Reshaping a minibinder for a nuclear transport factor 2 family protein

The starting design is an 89-residue helical minibinder that rests its second and third helices against the target, a nuclear transport factor 2 family protein from Actinomycetota. All structures and binding outcomes here come from computation, not measurement.

Target sequence, possibly a single domain: MRPQLTLALLFVAVLAGCGSTPPSPESVVRAWSQELNTGDNEDAAKLFAPGAEIVQAGTTLRLDTQAEAIAWNAALPCSGRIVSIKTNGDTTSATFILGDRPKRKCDGPGQRATAIVRVRKGKIVLWHQTSTAPAPVGPAV

Starting design: GDSDRREIRRLAMEIIELIREFFRRSRRRGNSREARRIRRPIAFLLYMLYQLYQAYKDNDDDDEELARPLIALMRMFLRFLREEIAQLQ

Computed backbone of the complex, before any changes:
Amino acid sequence: MRPQLTLALLFVAVLAGCGSTPPSPESVVRAWSQELNTGDNEDAAKLFAPGAEIVQAGTTLRLDTQAEAIAWNAALPCSGRIVSIKTNGDTTSATFILGDRPKRKCDGPGQRATAIVRVRKGKIVLWHQTSTAPAPVGPAV
Amino acid sequence: GDSDRREIRRLAMEIIELIREFFRRSRRRGNSREARRIRRPIAFLLYMLYQLYQAYKDNDDDDEELARPLIALMRMFLRFLREEIAQLQ
């Protein structure tokens, strides 16, 4: 096995993903979507900074502790598949198609939801969930 | 377990009482813009509690994985309600 050529490609990928550079905002949002889709509320919650703000339905919730972040993620009835994601300045807009979570039936499957997210130092500090028509009653995740 | 179920019941009763107190104070102040503004947040938080409670009930009451998040969400809702009631003096 020639470690220089094969490992050089692996080393570049590993070094580019390792350590010193914070994950991009888009990679954080994709990681969140993946953890939610696999039902891992604890790992989804780790992507939120202490004091992260959830803005939705006319309210701002602060997730001051890991337990609070876990609670918010656990309360979401739907997962989401990302169908568009774009960063402009310090915000990232992600649009999801909603679907079932493991062992949870989504109450709005196929609906779209958009979140405007701010990420700092690899952690979500703001999650602004915008309404998608025509879901005026329940939260769209 | 049994201690989580007791805590959930206790928190539910406290949430119900605070919601009743919020609407009592809201009526005394008329249907003000401030009181109307808070109705959507209350409905949203109740919806989130309902969703997590249903997941908790459907996956066995002894499922510690969901009982603790449910308790935390109920405590977050209580914090929100206490702050809003304080604004309505």

The binder's second helix runs from the target's Gln56–Leu61 stretch, across the target helix bearing Trp72 and Ala75, to loops holding Pro77, Arg104 and Asp107. Its third helix meets the target's Ala67, Glu68 and Ala71. Each mutant alters the current lead, initially the starting design, and is compared with it.

1. What would you expect F44L + L52F + F80M to do to binding? The binder's Phe44 rests on the target's Gln56, Ala57 and Thr59, Leu52 meets target Ala74 and Ala75, and Phe80 grazes target Thr59. Predicted binding weakens greatly. Leu44 makes only glancing contact, Phe52 keeps both alanines, Met80 reaches target Leu61, and the binder shifts. No single mutation can be blamed.

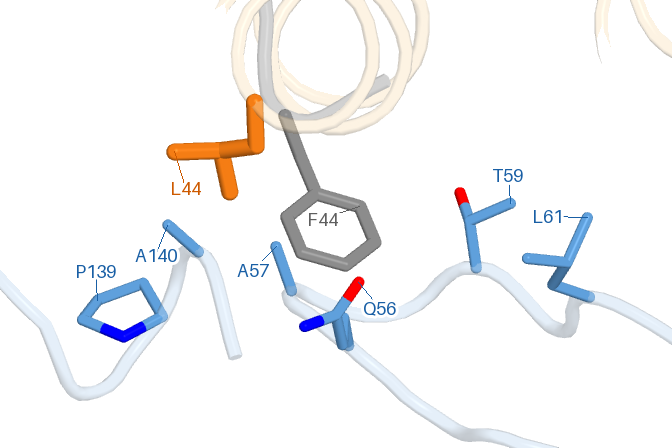
F44L near target Gln56, Ala57 and Thr59, with the old side chain gray, the new one orange and target residues blue. Dashes in these pictures mark polar contacts in a single prediction; the text goes by what most predictions agree on, which may be fewer bonds.

2. True or false: R37N, replacing a second-helix arginine with no steady target contact, strengthens predicted binding. False; it is essentially unchanged. Asn37 also finds no partner, which probably explains why the lost charge matters little.

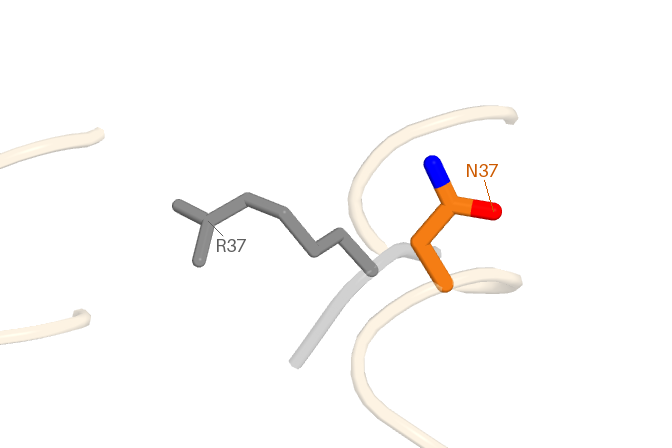
R37N, with no target residue close enough to draw.

3. Is F44I + E65M + R79Q predicted to bind worse? Besides Phe44, this replaces the binder's Glu65, which has no steady partner, and Arg79, which hydrogen-bonds to the target's Arg62 backbone and pairs with its Glu68. Yes, much worse. Ile44 only brushes the target, and neither Met65 nor Gln79 engages it. Losing packing and polar links together may be the cause.

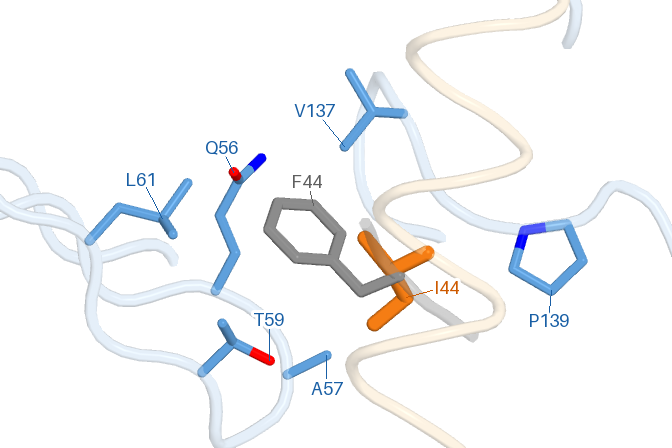
F44I near target Gln56, Ala57 and Thr59.

4. Should we expect a boost from L45T, where the binder's leucine leans on target Leu61? No, the prediction is for no real change. Thr45 loses the contact, but the binder's Met76, Phe77 and Phe80 pick up target Leu63, Leu61 and Thr59, respectively, perhaps compensating.

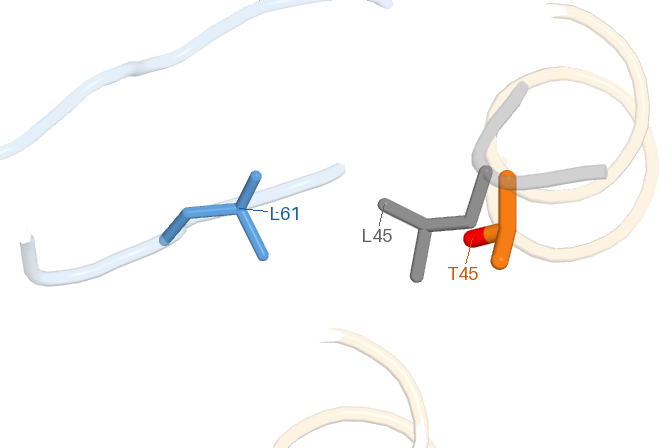
L45T beside target Leu61.

5. Is L73F likely to harm binding? This third-helix leucine only skims the target's Ala71 and Ala75. No, it is predicted to help. Phe73 settles against both alanines and target Trp72. Alanines leave room on a helix surface, and the larger nonpolar ring plausibly fills it. This mutant becomes the current lead.

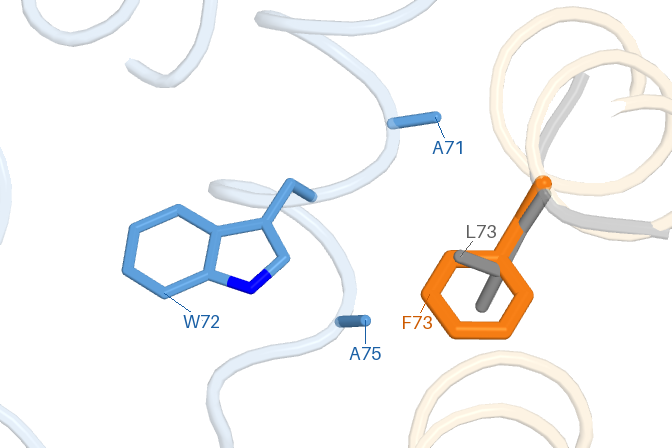
L73F with target Ala71, Trp72 and Ala75.

6. The binder's Pro41 sits against target Gly58 and Thr59, so what might P41A do? Predicted binding falls sharply, and the mutant cannot be placed on the target with confidence. That leaves no reliable contacts to explain the drop.

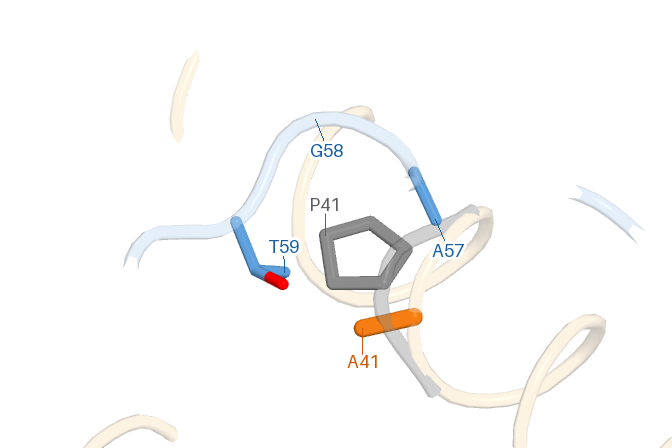
P41A near target Ala57, Gly58 and Thr59.

7. True or false: Q51K + A72Q + R79P improves predicted binding. The binder's Gln51 touches target Pro77, Ala72 touches target Ala67, and Arg79 bridges to target Asp64 and Glu68 while lying near the like-charged Arg62. False; it stays about level. Lys51 adds a salt bridge to target Asp107 and Gln72 extends to target Glu68 and Ala71, while Pro79 loses the arginine's links. Gains and losses may cancel.

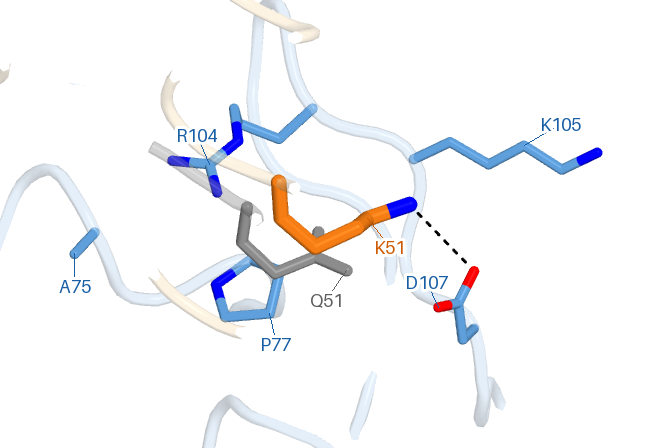
Q51K near target Pro77 and Asp107.

8. Will R40W + Q51I + R79E bind worse in the model? The binder's Arg40 lies on target Ala57, Gln51 on target Pro77, and Arg79 holds its salt bridges. Yes, worse. Trp40 adds target Pro136 and Val141, and Ile51 moves to target Ala75 and Arg104. Glu79 has no steady partner, and several second-helix contacts disappear. An acid may suit the target's Asp64 and Glu68 poorly, though that change is not isolated.

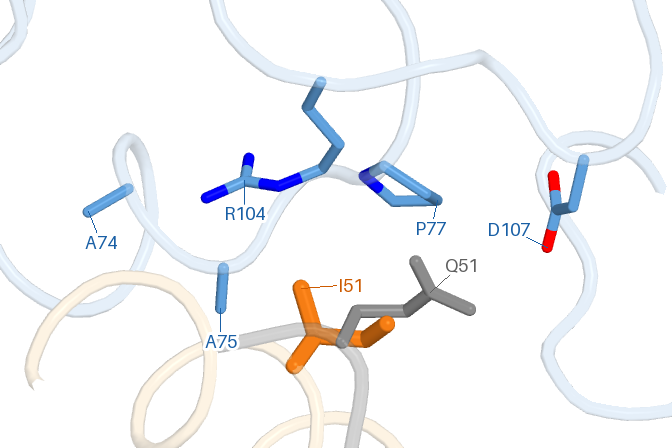
Q51I near target Ala75, Pro77 and Arg104.

9. Should we expect M48A to boost binding, given that this second-helix methionine lies against the target's Trp72, Ala75 and Leu76? No, a decline is predicted. Ala48 retains only a faint contact with target Ala75. A methyl group is probably too short to cover the hydrophobic patch that the long, flexible methionine spans.

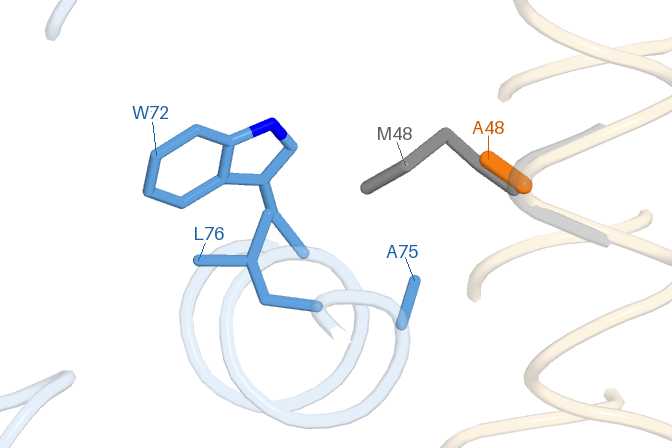
M48A with target Trp72, Ala75 and Leu76.

10. Is Q51R, at the binder glutamine touching target Pro77, likely to be harmful? No, it is predicted to be neutral. Arg51 keeps that contact, forms a salt bridge with target Asp107 and hydrogen-bonds to the backbone of target Lys105. These links may barely repay the cost of shedding water and fixing a long side chain.

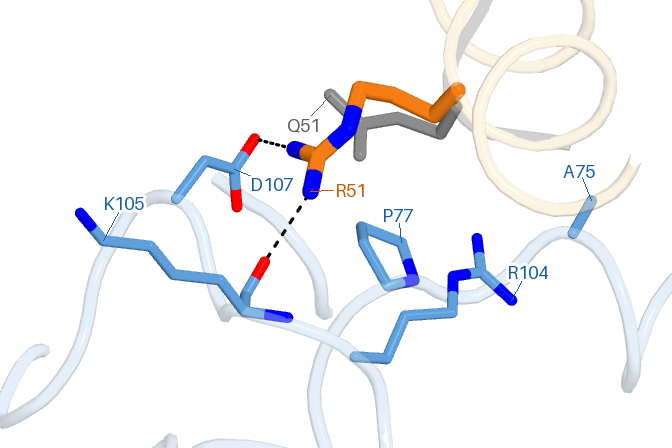
Q51R near target Pro77, Lys105 and Asp107.

11. What would you expect from S3A, at a first-helix serine with no steady target contact? Probably nothing, according to the prediction. Ala3 likewise stays clear of the target, so the interface has little reason to respond.

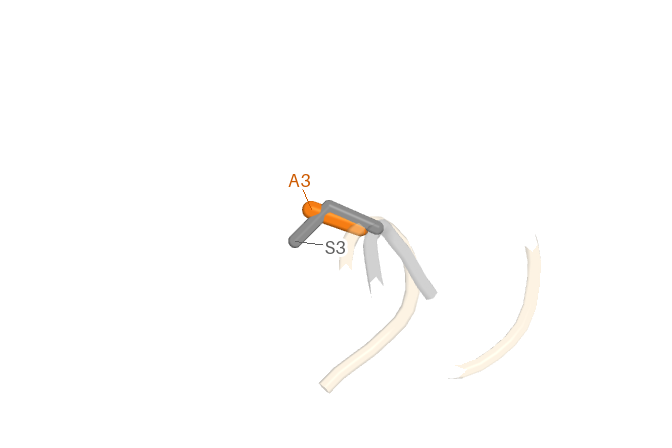
S3A, with no target residue within drawing range.

12. True or false: A55E + A72V + M76L strengthens predicted binding. The binder's Ala55 touches target Arg104, Ala72 touches target Ala67, and Met76 spans target Leu61, Leu63 and Glu68. True, it improves. Glu55 forms a salt bridge with target Arg104, Val72 covers target Ala67, Glu68 and Ala71, and Leu76 keeps only target Leu61. Charge pairing and fuller packing are both plausible causes, but cannot be separated. All three mutations join L73F in the current lead.

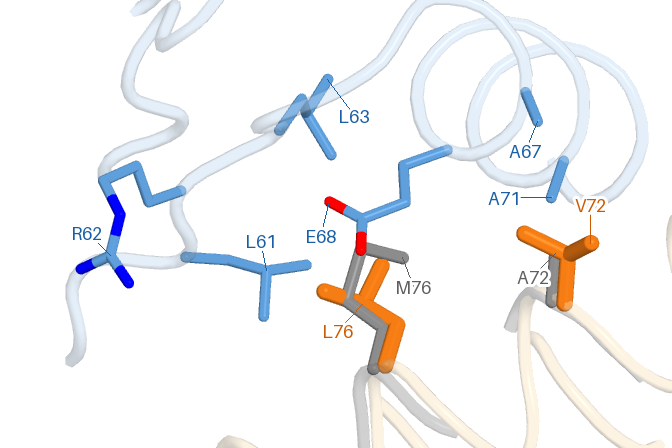
M76L and A72V near target Leu61, Leu63, Ala67, Glu68 and Ala71.

13. Is F44I alone predicted to bind worse, with the binder's Phe44 now on target Gln56 and Ala57? No, about equally. Ile44 keeps target Gln56, and small gains appear elsewhere, including a hydrogen bond from binder Arg37 to the target's Gly58 backbone. The ring seems dispensable here, so mutant 3 may have suffered from its other mutations or its different background.

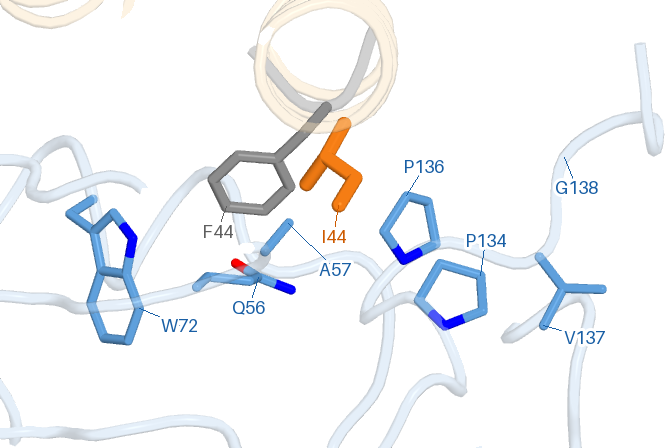
F44I near target Gln56, Ala57 and Trp72.

14. Should we expect a gain from M48L + F73Y + L76N? The binder's Met48 covers target Trp72, Ala75 and Leu76, Phe73 covers target Ala71 and Ala75, and the binder's own Leu76 meets target Leu61. No, predicted binding drops steeply, and no dependable arrangement emerges. Putting a hydroxyl and an amide against nonpolar surface could be costly, as could reshaping position 48, but the individual effects are unknown.

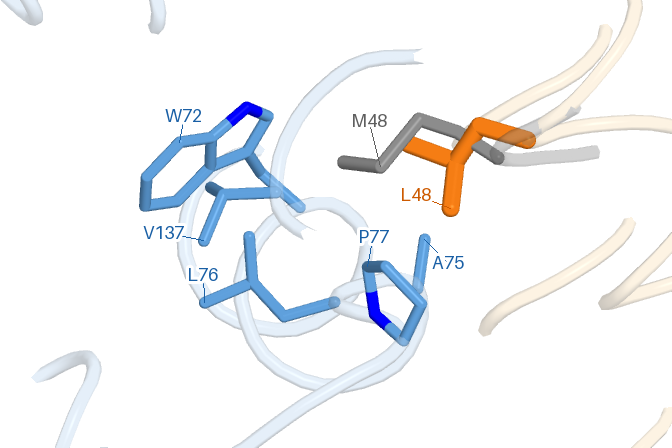
M48L, overlaid on the current lead's pose, near target Trp72, Ala75 and Leu76.

15. Is R40Y + V72I + F73V likely to be harmful? The binder's Arg40 touches target Ala57, while Val72 and Phe73 together cover target Ala67, Glu68, Ala71 and Ala75. Yes, the predicted loss is large. Tyr40 moves to target Pro136 and Ile72 keeps the valine's partners, but both Val73 and binder Met48 lose target Ala75. Uncovering that alanine is a plausible cause, consistent with mutant 5, though not isolated.

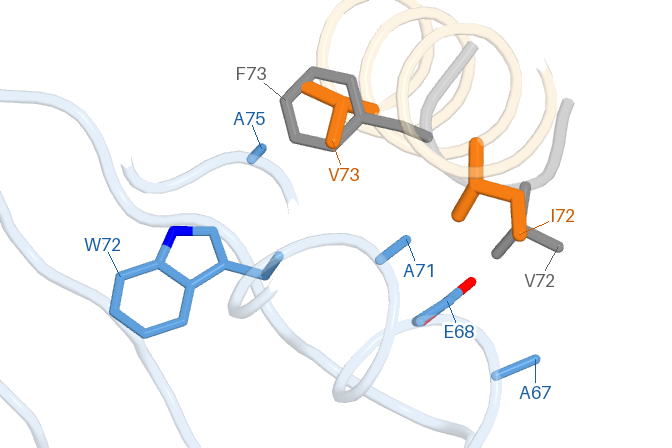
V72I and F73V near target Ala67, Glu68, Ala71 and Ala75.

16. What might P41A do in the current lead, where the binder's proline touches target Thr59? Predicted binding hardly changes. Ala41 keeps that contact, and binder Arg37 engages target Gly58 while binder Arg40 leaves target Ala57. The contrast with mutant 6 suggests that the mutations from mutant 12 make the proline less necessary, although the contacts do not show how.

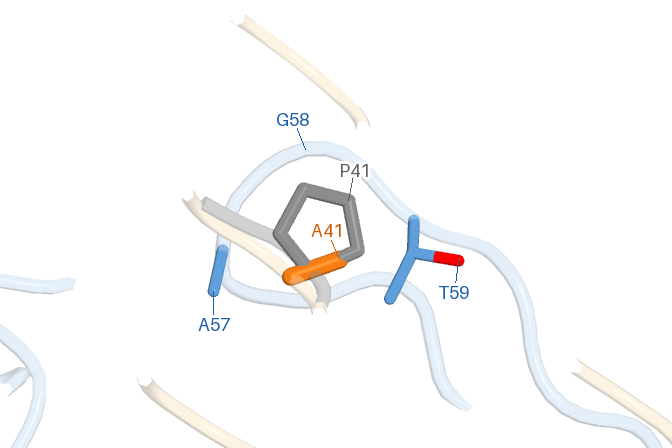
P41A beside target Ala57, Gly58 and Thr59.

17. True or false: L76F, replacing the binder leucine on target Leu61, strengthens predicted binding. False; it is much the same. Phe76 also reaches target Leu63, Glu68 and Trp72. There is evidently room for a ring, but the contacts do not explain why it brings no benefit.

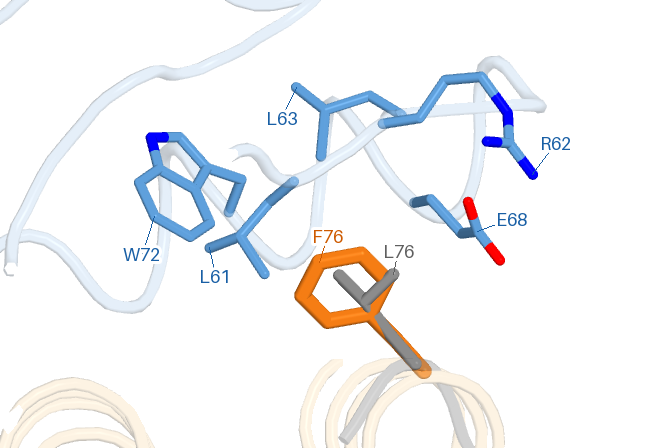
L76F among target Leu61, Leu63, Glu68 and Trp72.

18. Is Q51M predicted to bind worse, given that the binder's Gln51 now touches target Pro77 and Arg104? No, about equally. Met51 keeps both partners, suggesting that the amide contributes little.

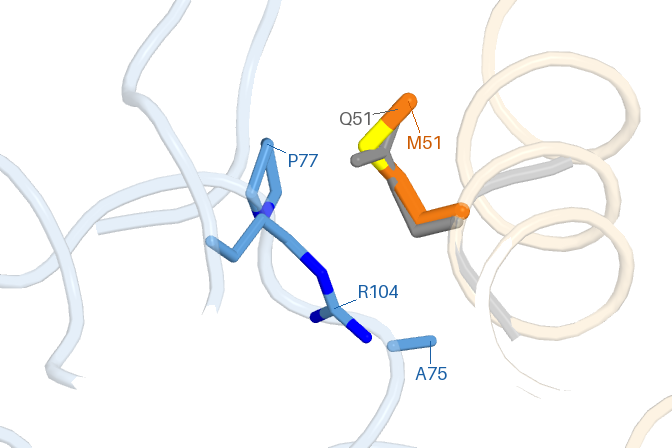
Q51M near target Pro77 and Arg104.

The best design is mutant 12, carrying A55E + A72V + L73F + M76L. It has a confidently modelled interface and is predicted to bind better than the start.

Final design: GDSDRREIRRLAMEIIELIREFFRRSRRRGNSREARRIRRPIAFLLYMLYQLYQEYKDNDDDDEELARPLIVFMRLFLRFLREEIAQLQ

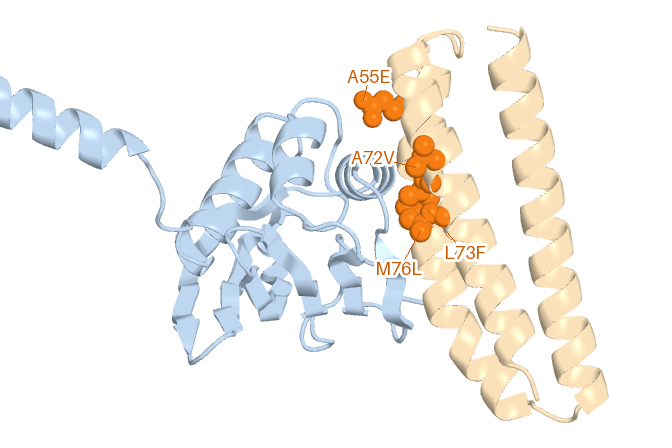
The final complex, with the target pale blue, the binder pale orange and the mutated side chains as orange spheres.

The predictions favor nonpolar cover over the target helix bearing Ala71, Trp72 and Ala75. The clearest evidence supports a long hydrophobic side chain, methionine, at binder position 48 and phenylalanine at 73. They also favor, as a set, an acid at 55 facing target Arg104, valine at 72 and leucine at 76, where phenylalanine serves equally well.

Around this center, the binder's Leu52 packs against target alanines, Tyr47 hydrogen-bonds to target Asp107, and Arg79 pairs with target Asp64 and Glu68, though none is tested alone. Position 51 accepts polar, basic or nonpolar side chains without predicted gain, and tolerance at 41 and 44 may depend on the rest of the interface. The predictions argue against shrinking position 48 and, less directly, against shrinking 73 or adding polar groups at 73 and 76.